Fitting an antibody Fv to the YfcL protein

A surface that mixes hydrophobic side chains with carboxylates poses a double problem. A binder gains by shielding the greasy groups from water, but risks stripping water from the neighbouring charges without giving them new partners. The target here, the YfcL protein of Marinomonas primoryensis, presents such a site, built mostly from helices. The structures and binding effects described below, however plausible, are computed predictions and have not been measured.

Target sequence: MTITFAERADQLCDRLREMEHHAEEGDQLFYCAYLLGLLGLHSGTEGEGQKVFDNAFTTILQETLEVEGVMESDQENITALWETICKKEIS

Starting Fv: VH: EVQLVESGGGLIQPGGSLRLSCVVSGFTFGLYMMSWIRQAPGKGLEWVSVIIHGDRAYYADSVKGRFTISRDSSQNTLYLQMNSLRAEDTAVYYCARYFHTFAAWGQGTLVTVSS VL: DIQMTQSPSPLSASVGDRVTITCQASQDISDRLNWYQQKPGKAPKLLIHDATSLQAGVPSRFSGSGSGTDFTFTISSLQPEDIATYYCQQSYNFTITFGGGTKVEIK

The predicted pose of the binder on its target:
């Protein structure tokens, strides 16, 4: 059973929306909004496999943060949030 | 290299409408939050609106229901539709890129609401 | 909405003076407070982000401190080119607010 890239993107967005709804700090709201936007831009990509999607998106995220000149502290926090919603599991 | 250029300001009567535009370059438009900030003559800065990813928008209470922020990423353009204009809306309107800070601003466009 | 109270306003000082401007938030905003300089006819310029971090290219005589509700902006030795209005701005949530501004003049 293989999740499509579109299904994985939707799953990750749902996790982000839940975290956004329960956010106690303004920073988490900003970081959720950033990742939701970036996932939305790349959700139309064809392909299958959770690990394949997550690895490809991790590369996109890192490149985007560098090219756009996002402040180092924000880069660290956005990356940590991305890792949290991925629930990095070996299965 | 980051550039923001506002246009569409002018003289309008109370109750009228204007649409402001902000053409941007030098960054990935769809990823950043974009905002309008205004400054009445001789007064301080007042935040007006922000648009974030998914085209969700937030507004200052003073403009809620009258102003609409939007964008067209294919044209790298941010908009502010201003309806039911009042004299107190007279200001220089700045567009700015927003991510916790307003590090990049346009030079502003003047809107004058007077009968 | 988070209210930002800025003082003093206005402020007169001599060249070489240490200038201090304060900003008080109506609630805890952590370190999510920025400082801007605005000269007449110009767009504001970001000087300090996240309470204490100096923006690249900004002279070291500018500094910021504080967290929570009380924040301070300091010019260690006022220069003639520092005549401007200074604003604080909270970035804690999406309903963004600015302080009322502090106009710094040479006496």
């Amino acid at each position: 059973m293989t999740i499509t890239f579109a299904e994985r993107a939707d799953q990750l967005c749902d996790r982000l929306r839940e975290m956004e709804h329960h956010a106690e700090e303004g920073d988490q709201l900003f970081y959720c909004a950033y990742l939701l936007g970036l996932l939305g831009l790349h959700s139309g990509t064809e392909g299958e496999g959770q690990k394949v999607f997550d690895n490809a998106f991790t590369t996109i995220l890192q490149e985007t943060l560098e090219v756009e000149g996002v402040m180092e502290s924000d880069q660290e926090n956005i990356t940590a949030l991305w890792e949290t919603i991925c629930k990095k599991e070996i299965s | 290299e980051v550039q923001l250029v506002e246009s569409g300001g002018g003289l309008i009567q109370p109750g009228g409408s204007l649409r402001l535009s902000c053409v941007v370059s030098g960054f990935t438009f769809g990823l950043y939050m974009m905002s309008w900030i205004r400054q009445a003559p001789g007064k301080g800065l007042e935040w007006v609106s922000v648009i974030i990813h998914g085209d969700r928008a937030y507004y200052a209470d003073s403009v809620k229901g009258r102003f609409t922020i939007s964008r067209d990423s294919s044209q790298n353009t941010l908009y502010l539709q201003m309806n039911s204009l009042r004299a107190e809306d007279t200001a220089v309107y700045y567009c700015a890129r927003y991510f916790h800070t307003f590090a990049a601003w346009g030079q502003g466009t003047l809107v004058t609401v007077s009968s | 909405d988070i209210q930002m109270t800025q003082s003093p306003s206005p402020l007169s000082a001599s060249v070489g003076d240490r200038v201090t401007i304060t900003c008080q938030a109506s609630q805890d905003i952590s370190d999510r407070l920025n400082w801007y300089q605005q000269k007449p006819g110009k767009a504001p310029k970001l000087l300090i982000h996240d309470a204490t971090s100096l923006q690249a290219g900004v002279p070291s005589r500018f500094s910021g401190s504080g967290s929570g509700t009380d924040f301070t902006f300091t010019i260690s030795s006022l220069q003639p080119e520092d005549i401007a209005t200074y604003y604080c701005q909270q970035s804690y949530n999406f309903t963004i607010t600015f302080g009322g501004g502090t106009k710094v003049e040479i006496k």

Residues are numbered sequentially along each chain, and the antibody's are marked heavy or light. In the starting model, heavy M33, Y98 and H100 and light F94 gather around target F30, while heavy F99 lies against target Y31 and Y34. Polar contacts engage the target acids E20, D27, E68 and D74. Each design is made from, and compared with, the current lead, initially this Fv.

Design 1. The first mutations are heavy T28H + heavy L31I + light R32M. In CDR-H1, T28 hydrogen-bonds to target E68 and L31 rests on target L38 and L41. In CDR-L1, R32 forms salt bridges with target D27 and D74 and a hydrogen bond with target Y31. The predicted outcome is a loss of affinity. No reliable pose emerges, so although the removal of polar partners is a plausible cause, no single mutation can be blamed.

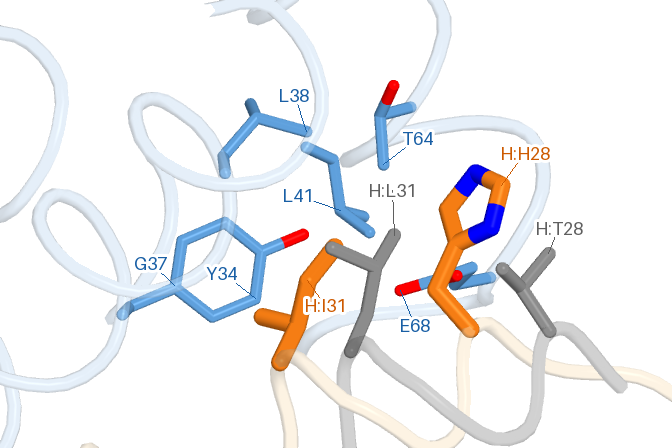
Heavy L31I and T28H near target L38, L41 and E68, with old side chains gray, new ones orange and target residues blue. Here and below, any dashes link polar atoms that lie close in one sampled model; some don't hold up in repeat predictions, and the text doesn't count them.

Design 2. Heavy Y32L + M33A + Y98W alters two loops. Heavy Y32 lies against target E68 and hydrogen-bonds to its backbone, while M33 in CDR-H1 and Y98 in CDR-H3 both touch target F30. The computed verdict is reduced binding, and the starting Fv remains the current lead. The modelled complex is too uncertain to show which change in shape is responsible.

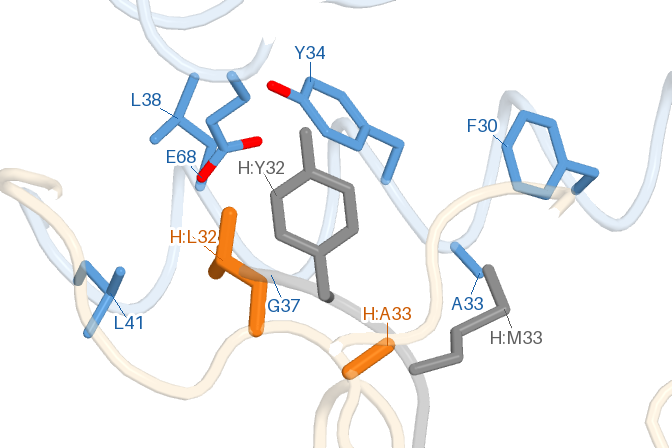
Heavy Y32L and M33A with target F30, Y34 and E68.

Design 3. Next comes heavy H100R + light R32F + light F94I. H100, in CDR-H3, contacts target D27 and F30; light R32 pairs with target D27 and D74; and F94, in CDR-L3, covers target L29 and F30. With these mutations, the modelled association seems to improve greatly, and all three are carried forward. Heavy R100 lies along target F30 and Y31 and takes over the salt bridge to D74. Light F32 settles on target G26 and D27, and light I94 on target L29. Elsewhere, heavy L31, Y32 and M33 gain contacts with target E68, Y34 and L29 respectively, while heavy F99 loses target I78. Supplying the positive charge from CDR-H3 may allow a better overall fit, but this design alone cannot apportion the credit.

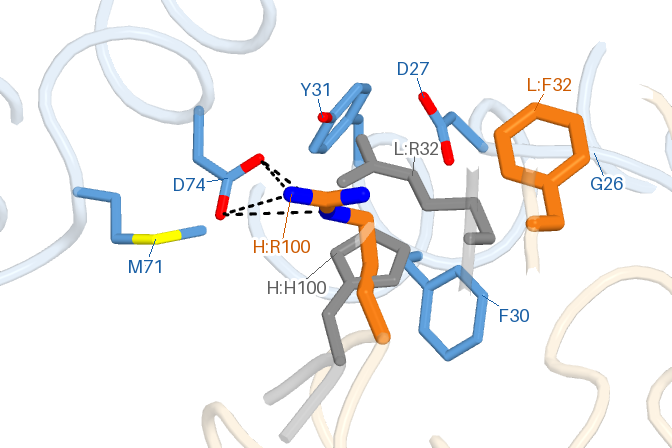
Heavy H100R and light R32F with target G26, D27, F30, Y31 and D74.

Design 4. Heavy T28R replaces a threonine that hydrogen-bonds to target E68 through both backbone and side chain. The prediction is a loss of affinity. The arginine hydrogen-bonds to target T64 and merely leans on E68, and heavy Y32 loses contact with target Y34. A nearby opposite charge does not guarantee a salt bridge, and this side chain is probably too long to reproduce threonine's close bonds.

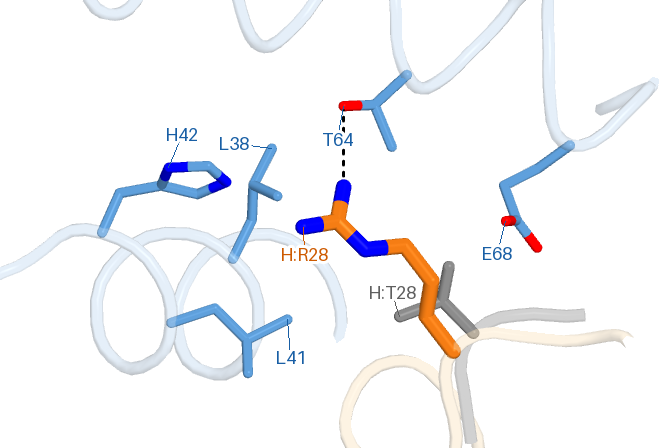
Heavy T28R beside target T64 and E68.

Design 5. Heavy R100H restores histidine where arginine touches target F30 and Y31 and pairs with D74. The verdict is sharply reduced predicted binding, with no dependable pose, so arginine stays. Histidine is shorter and mostly neutral, and with light R32 already gone, the reversion presumably leaves target D74 without a positive partner.

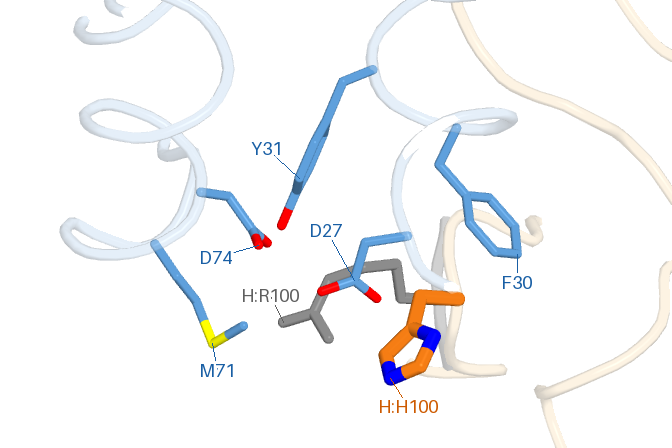
Heavy R100H, laid onto the earlier design's pose, with target F30, Y31 and D74.

Design 6. Heavy H53D changes a CDR-H2 residue that sits against target A33 and L36. With aspartate, the computed association seems to improve, and this design becomes the current lead. Heavy D53 keeps both contacts but lies close to target E20, a like charge that would ordinarily be unfavorable. Heavy R56, the salt-bridge partner of that glutamate, might soften the repulsion, but the contacts do not explain the gain.

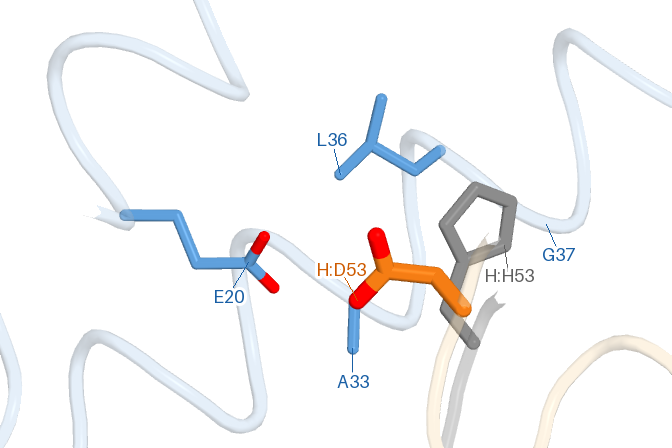
Heavy H53D with target E20, A33 and L36.

Design 7. Light I94F returns phenylalanine to CDR-L3, where isoleucine touches target L29. The predicted outcome is a large loss of affinity. The ring reaches both target L29 and F30, but heavy L31, Y32 and M33 lose their respective contacts with target G37, Y34 and L29. The bulkier residue appears to keep CDR-H1 from seating, so that an added local contact comes at a cost across the interface.

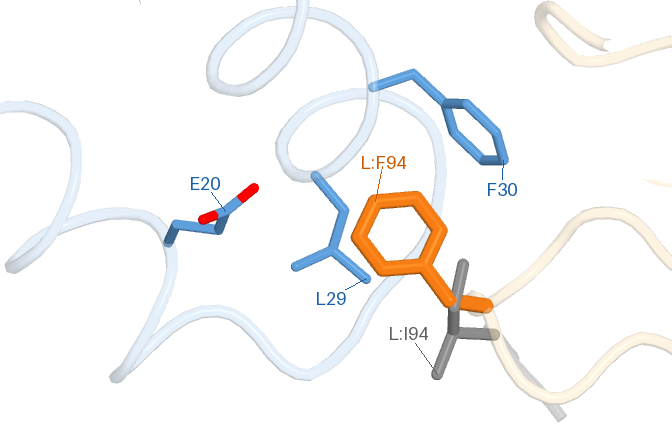
Light I94F beside target L29 and F30.

Design 8. Heavy T28N puts an amide in place of the hydroxyl that bonds to target E68. The modelled verdict is reduced binding. The backbone hydrogen bond survives, but the side-chain bond disappears, as does the contact between heavy L31 and target E68. Together with the arginine result, this suggests that the position depends on threonine's particular geometry as well as its polarity.

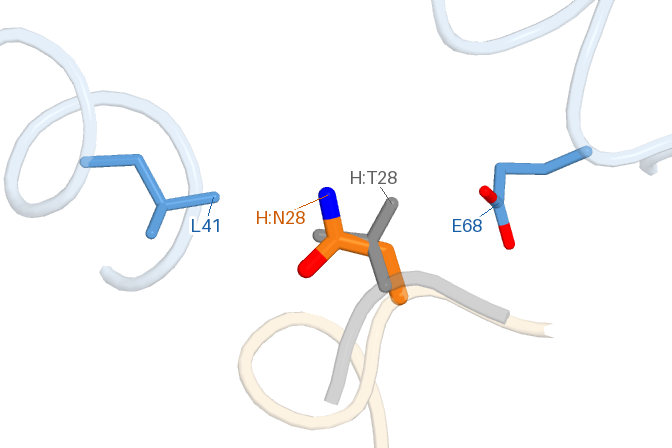
Heavy T28N with target L41 and E68.

Design 9. Heavy D53Y introduces an aromatic ring where aspartate meets target A33 and L36, near E20. With tyrosine, the predicted association seems to deteriorate. The ring keeps the packing, adds target G37 and removes the like-charge pairing, so the contacts alone would suggest the opposite result. Its bulk may carry a cost that they do not reveal.

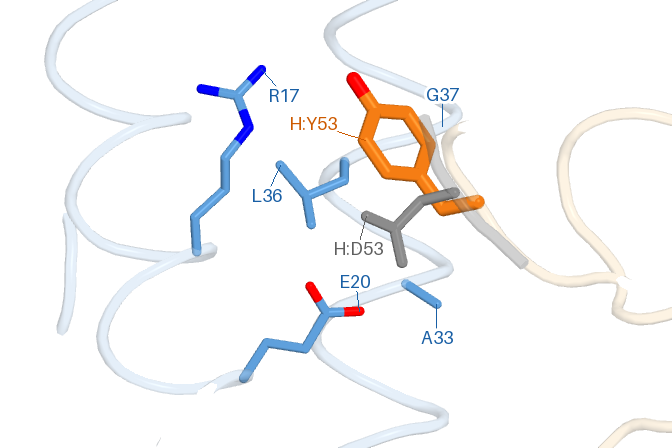
Heavy D53Y among target E20, A33, L36 and G37.

Design 10. Heavy Y32R replaces a tyrosine that now rests on target Y34 and hydrogen-bonds to E68. A large loss of affinity is predicted. Arginine forms a salt bridge with target E68, but the contact with Y34 goes and the pose shifts. Heavy F29, M33 and R56 pick up target V67, Y34 and L36 respectively, while heavy T28 loses a hydrogen bond to target E68 and heavy L31 leaves target Y34 and G37. The new ion pair apparently cannot repay the disruption of CDR-H1.

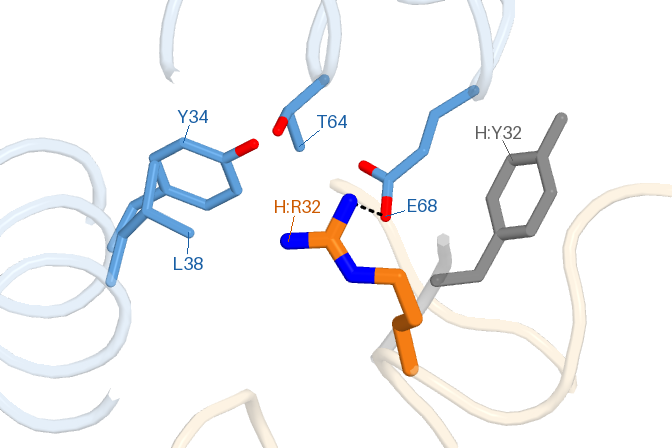
Heavy Y32R with target Y34 and E68, the old binder laid onto the new pose.

Design 11. Heavy D53T places a small, neutral side chain where aspartate contacts target A33 and L36. The computed verdict is reduced binding. Threonine retains both neighbours and adds a hydrogen bond to the backbone of target A33. Size alone therefore cannot account for the preference for aspartate, which the contacts again leave unexplained.

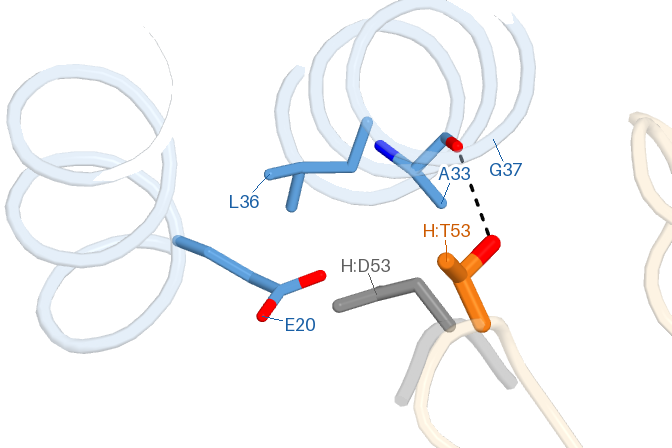
Heavy D53T near target E20, A33 and L36.

Design 12. Heavy Y32F removes only the hydroxyl from the tyrosine that touches target Y34 and bonds to E68. With phenylalanine, the modelled association seems to hold, and the current lead keeps tyrosine. The ring now lies against target E68 without a hydrogen bond, while heavy L31 loses target E68 and heavy D53 loses target L36. Set beside Y32R, this implies that the ring matters more than its hydroxyl.

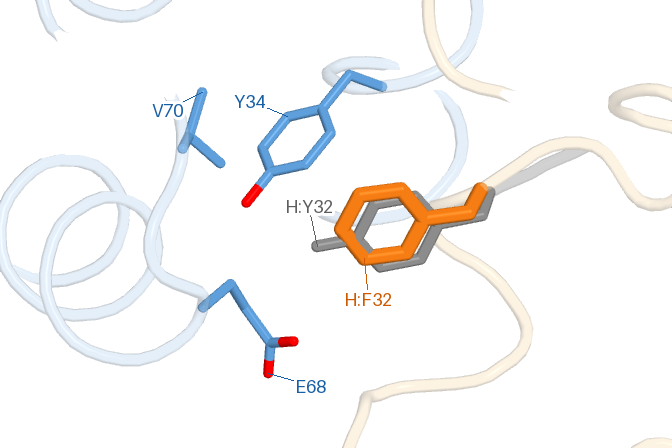
Heavy Y32F with target Y34, E68 and V70.

Design 13. Heavy D53N + light F32W + light S91T spans both chains. Heavy D53 contacts target A33 and L36, light F32 covers target G26 and D27, and S91 in CDR-L3 only grazes target G26 and F30. The expected outcome is a large loss of affinity. The variant cannot be placed on the target with confidence. Either the lost charge or crowding by the larger light-chain residues could contribute, and their effects cannot be separated.

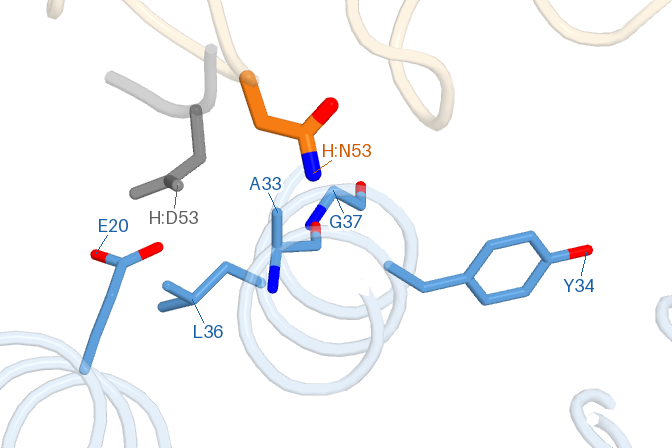
Heavy D53N, laid onto the earlier design's pose, with target E20, A33 and L36.

Design 14. Heavy G30Q adds a side chain to CDR-H1 where glycine just brushes target G37. The verdict is improved predicted binding, and the mutation joins the current lead. Glutamine reaches target L41, with no other change in contacts. Its methylene groups probably cover some exposed hydrophobic surface while the rest of the loop stays seated.

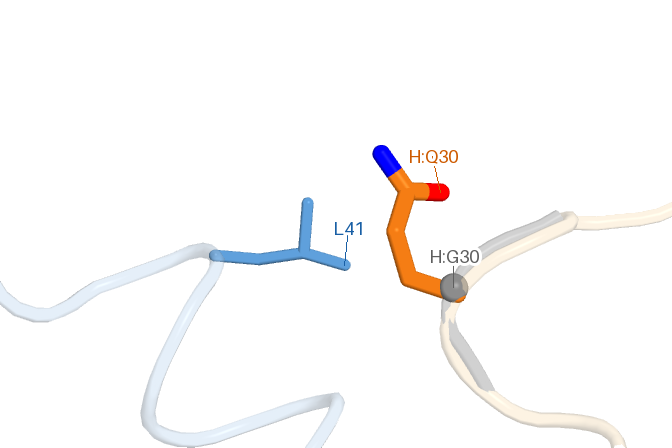
Heavy G30Q beside target L41.

Design 15. Heavy R100L substitutes a purely hydrophobic residue for the arginine that spans target F30, Y31 and D74. With leucine, the computed association seems to deteriorate severely. Leucine contacts target D27, F30 and Y31, but the salt bridge is gone and heavy Y32 loses target Y34. Since neither histidine nor leucine can stand in for arginine, its ion pair with target D74 is the likely distinction.

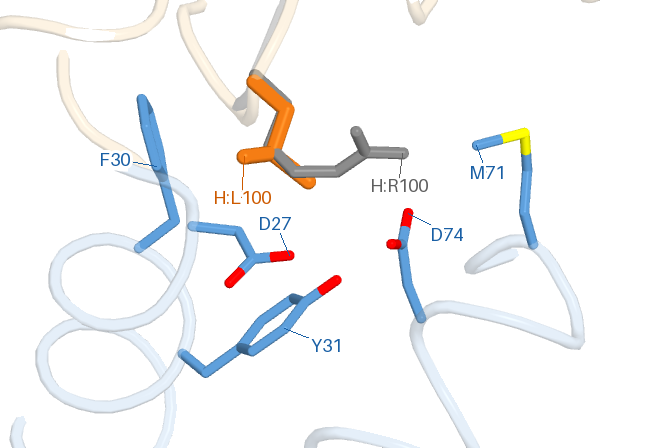
Heavy R100L with target D27, F30, Y31 and D74.

Design 16. The mutations are heavy Y32H + heavy Y98D + light S91I. Heavy Y32 engages target Y34 and E68, heavy Y98 rests on target F30, and light S91 skims target G26 and F30. The predicted outcome is a large loss of affinity. Heavy H32 still bonds to target E68 but misses Y34, heavy D98 scarcely reaches target F30, and light I91 makes no lasting contact. Heavy L31 trades target E68 for L41 and heavy F99 gains target V70, while heavy M33 and light F32 lose target L29 and G26 respectively. Thinner aromatic packing is a reasonable explanation, though no mutation is isolated.

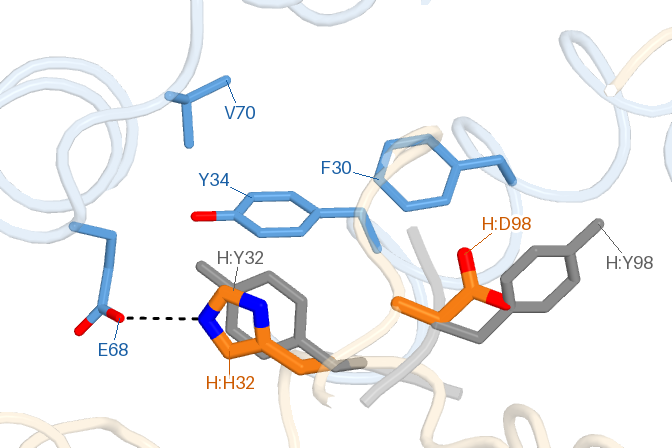
Heavy Y32H and Y98D with target F30, Y34 and E68.

The best overall is design 14, which carries heavy G30Q + H53D + H100R and light R32F + F94I. It is predicted to bind far better than the starting Fv, and its interface is modelled with confidence.

Final Fv: VH: EVQLVESGGGLIQPGGSLRLSCVVSGFTFQLYMMSWIRQAPGKGLEWVSVIIDGDRAYYADSVKGRFTISRDSSQNTLYLQMNSLRAEDTAVYYCARYFRTFAAWGQGTLVTVSS VL: DIQMTQSPSPLSASVGDRVTITCQASQDISDFLNWYQQKPGKAPKLLIHDATSLQAGVPSRFSGSGSGTDFTFTISSLQPEDIATYYCQQSYNITITFGGGTKVEIK

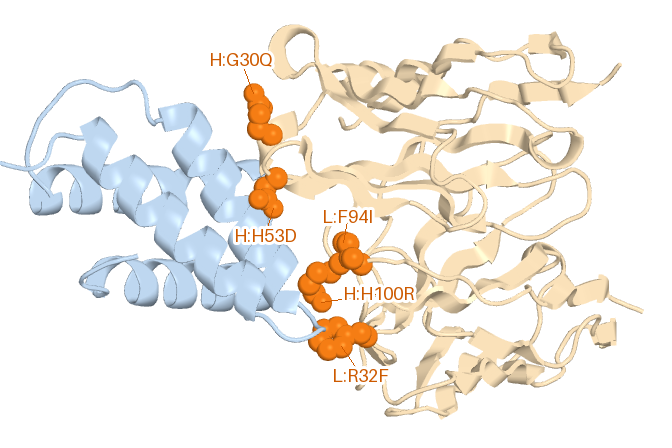
The whole final complex, with the target pale blue, the binder pale orange and the side chains that differ from the start as orange spheres.

For this target, the predictions favor a hydrophobic centre with precisely placed partners for the surrounding acids. Heavy M33, Y98 and F99 cover the patch formed by target L29, F30, Y31 and Y34, although none is tested alone. Heavy position 100 calls for arginine, which can both lie against the rings and pair with target D74. Along CDR-H1, the preferences are threonine at 28 to bond with target E68, glutamine at 30 to reach target L41, and tyrosine or phenylalanine at 32. Heavy position 53 favors aspartate for reasons that remain unclear, alongside the salt bridge from heavy R56 to target E20. Light position 94 favors isoleucine against target L29, while light F32, Y92 and N93 cover target E25 to D27, their separate contributions unknown.

The models argue against removing the charge at heavy 100, restoring the ring at light 94, or placing arginine at heavy 28 or 32 simply because an acid is near. They tend to reward an added contact only when the existing interface stays in place, and even then a gain is not assured.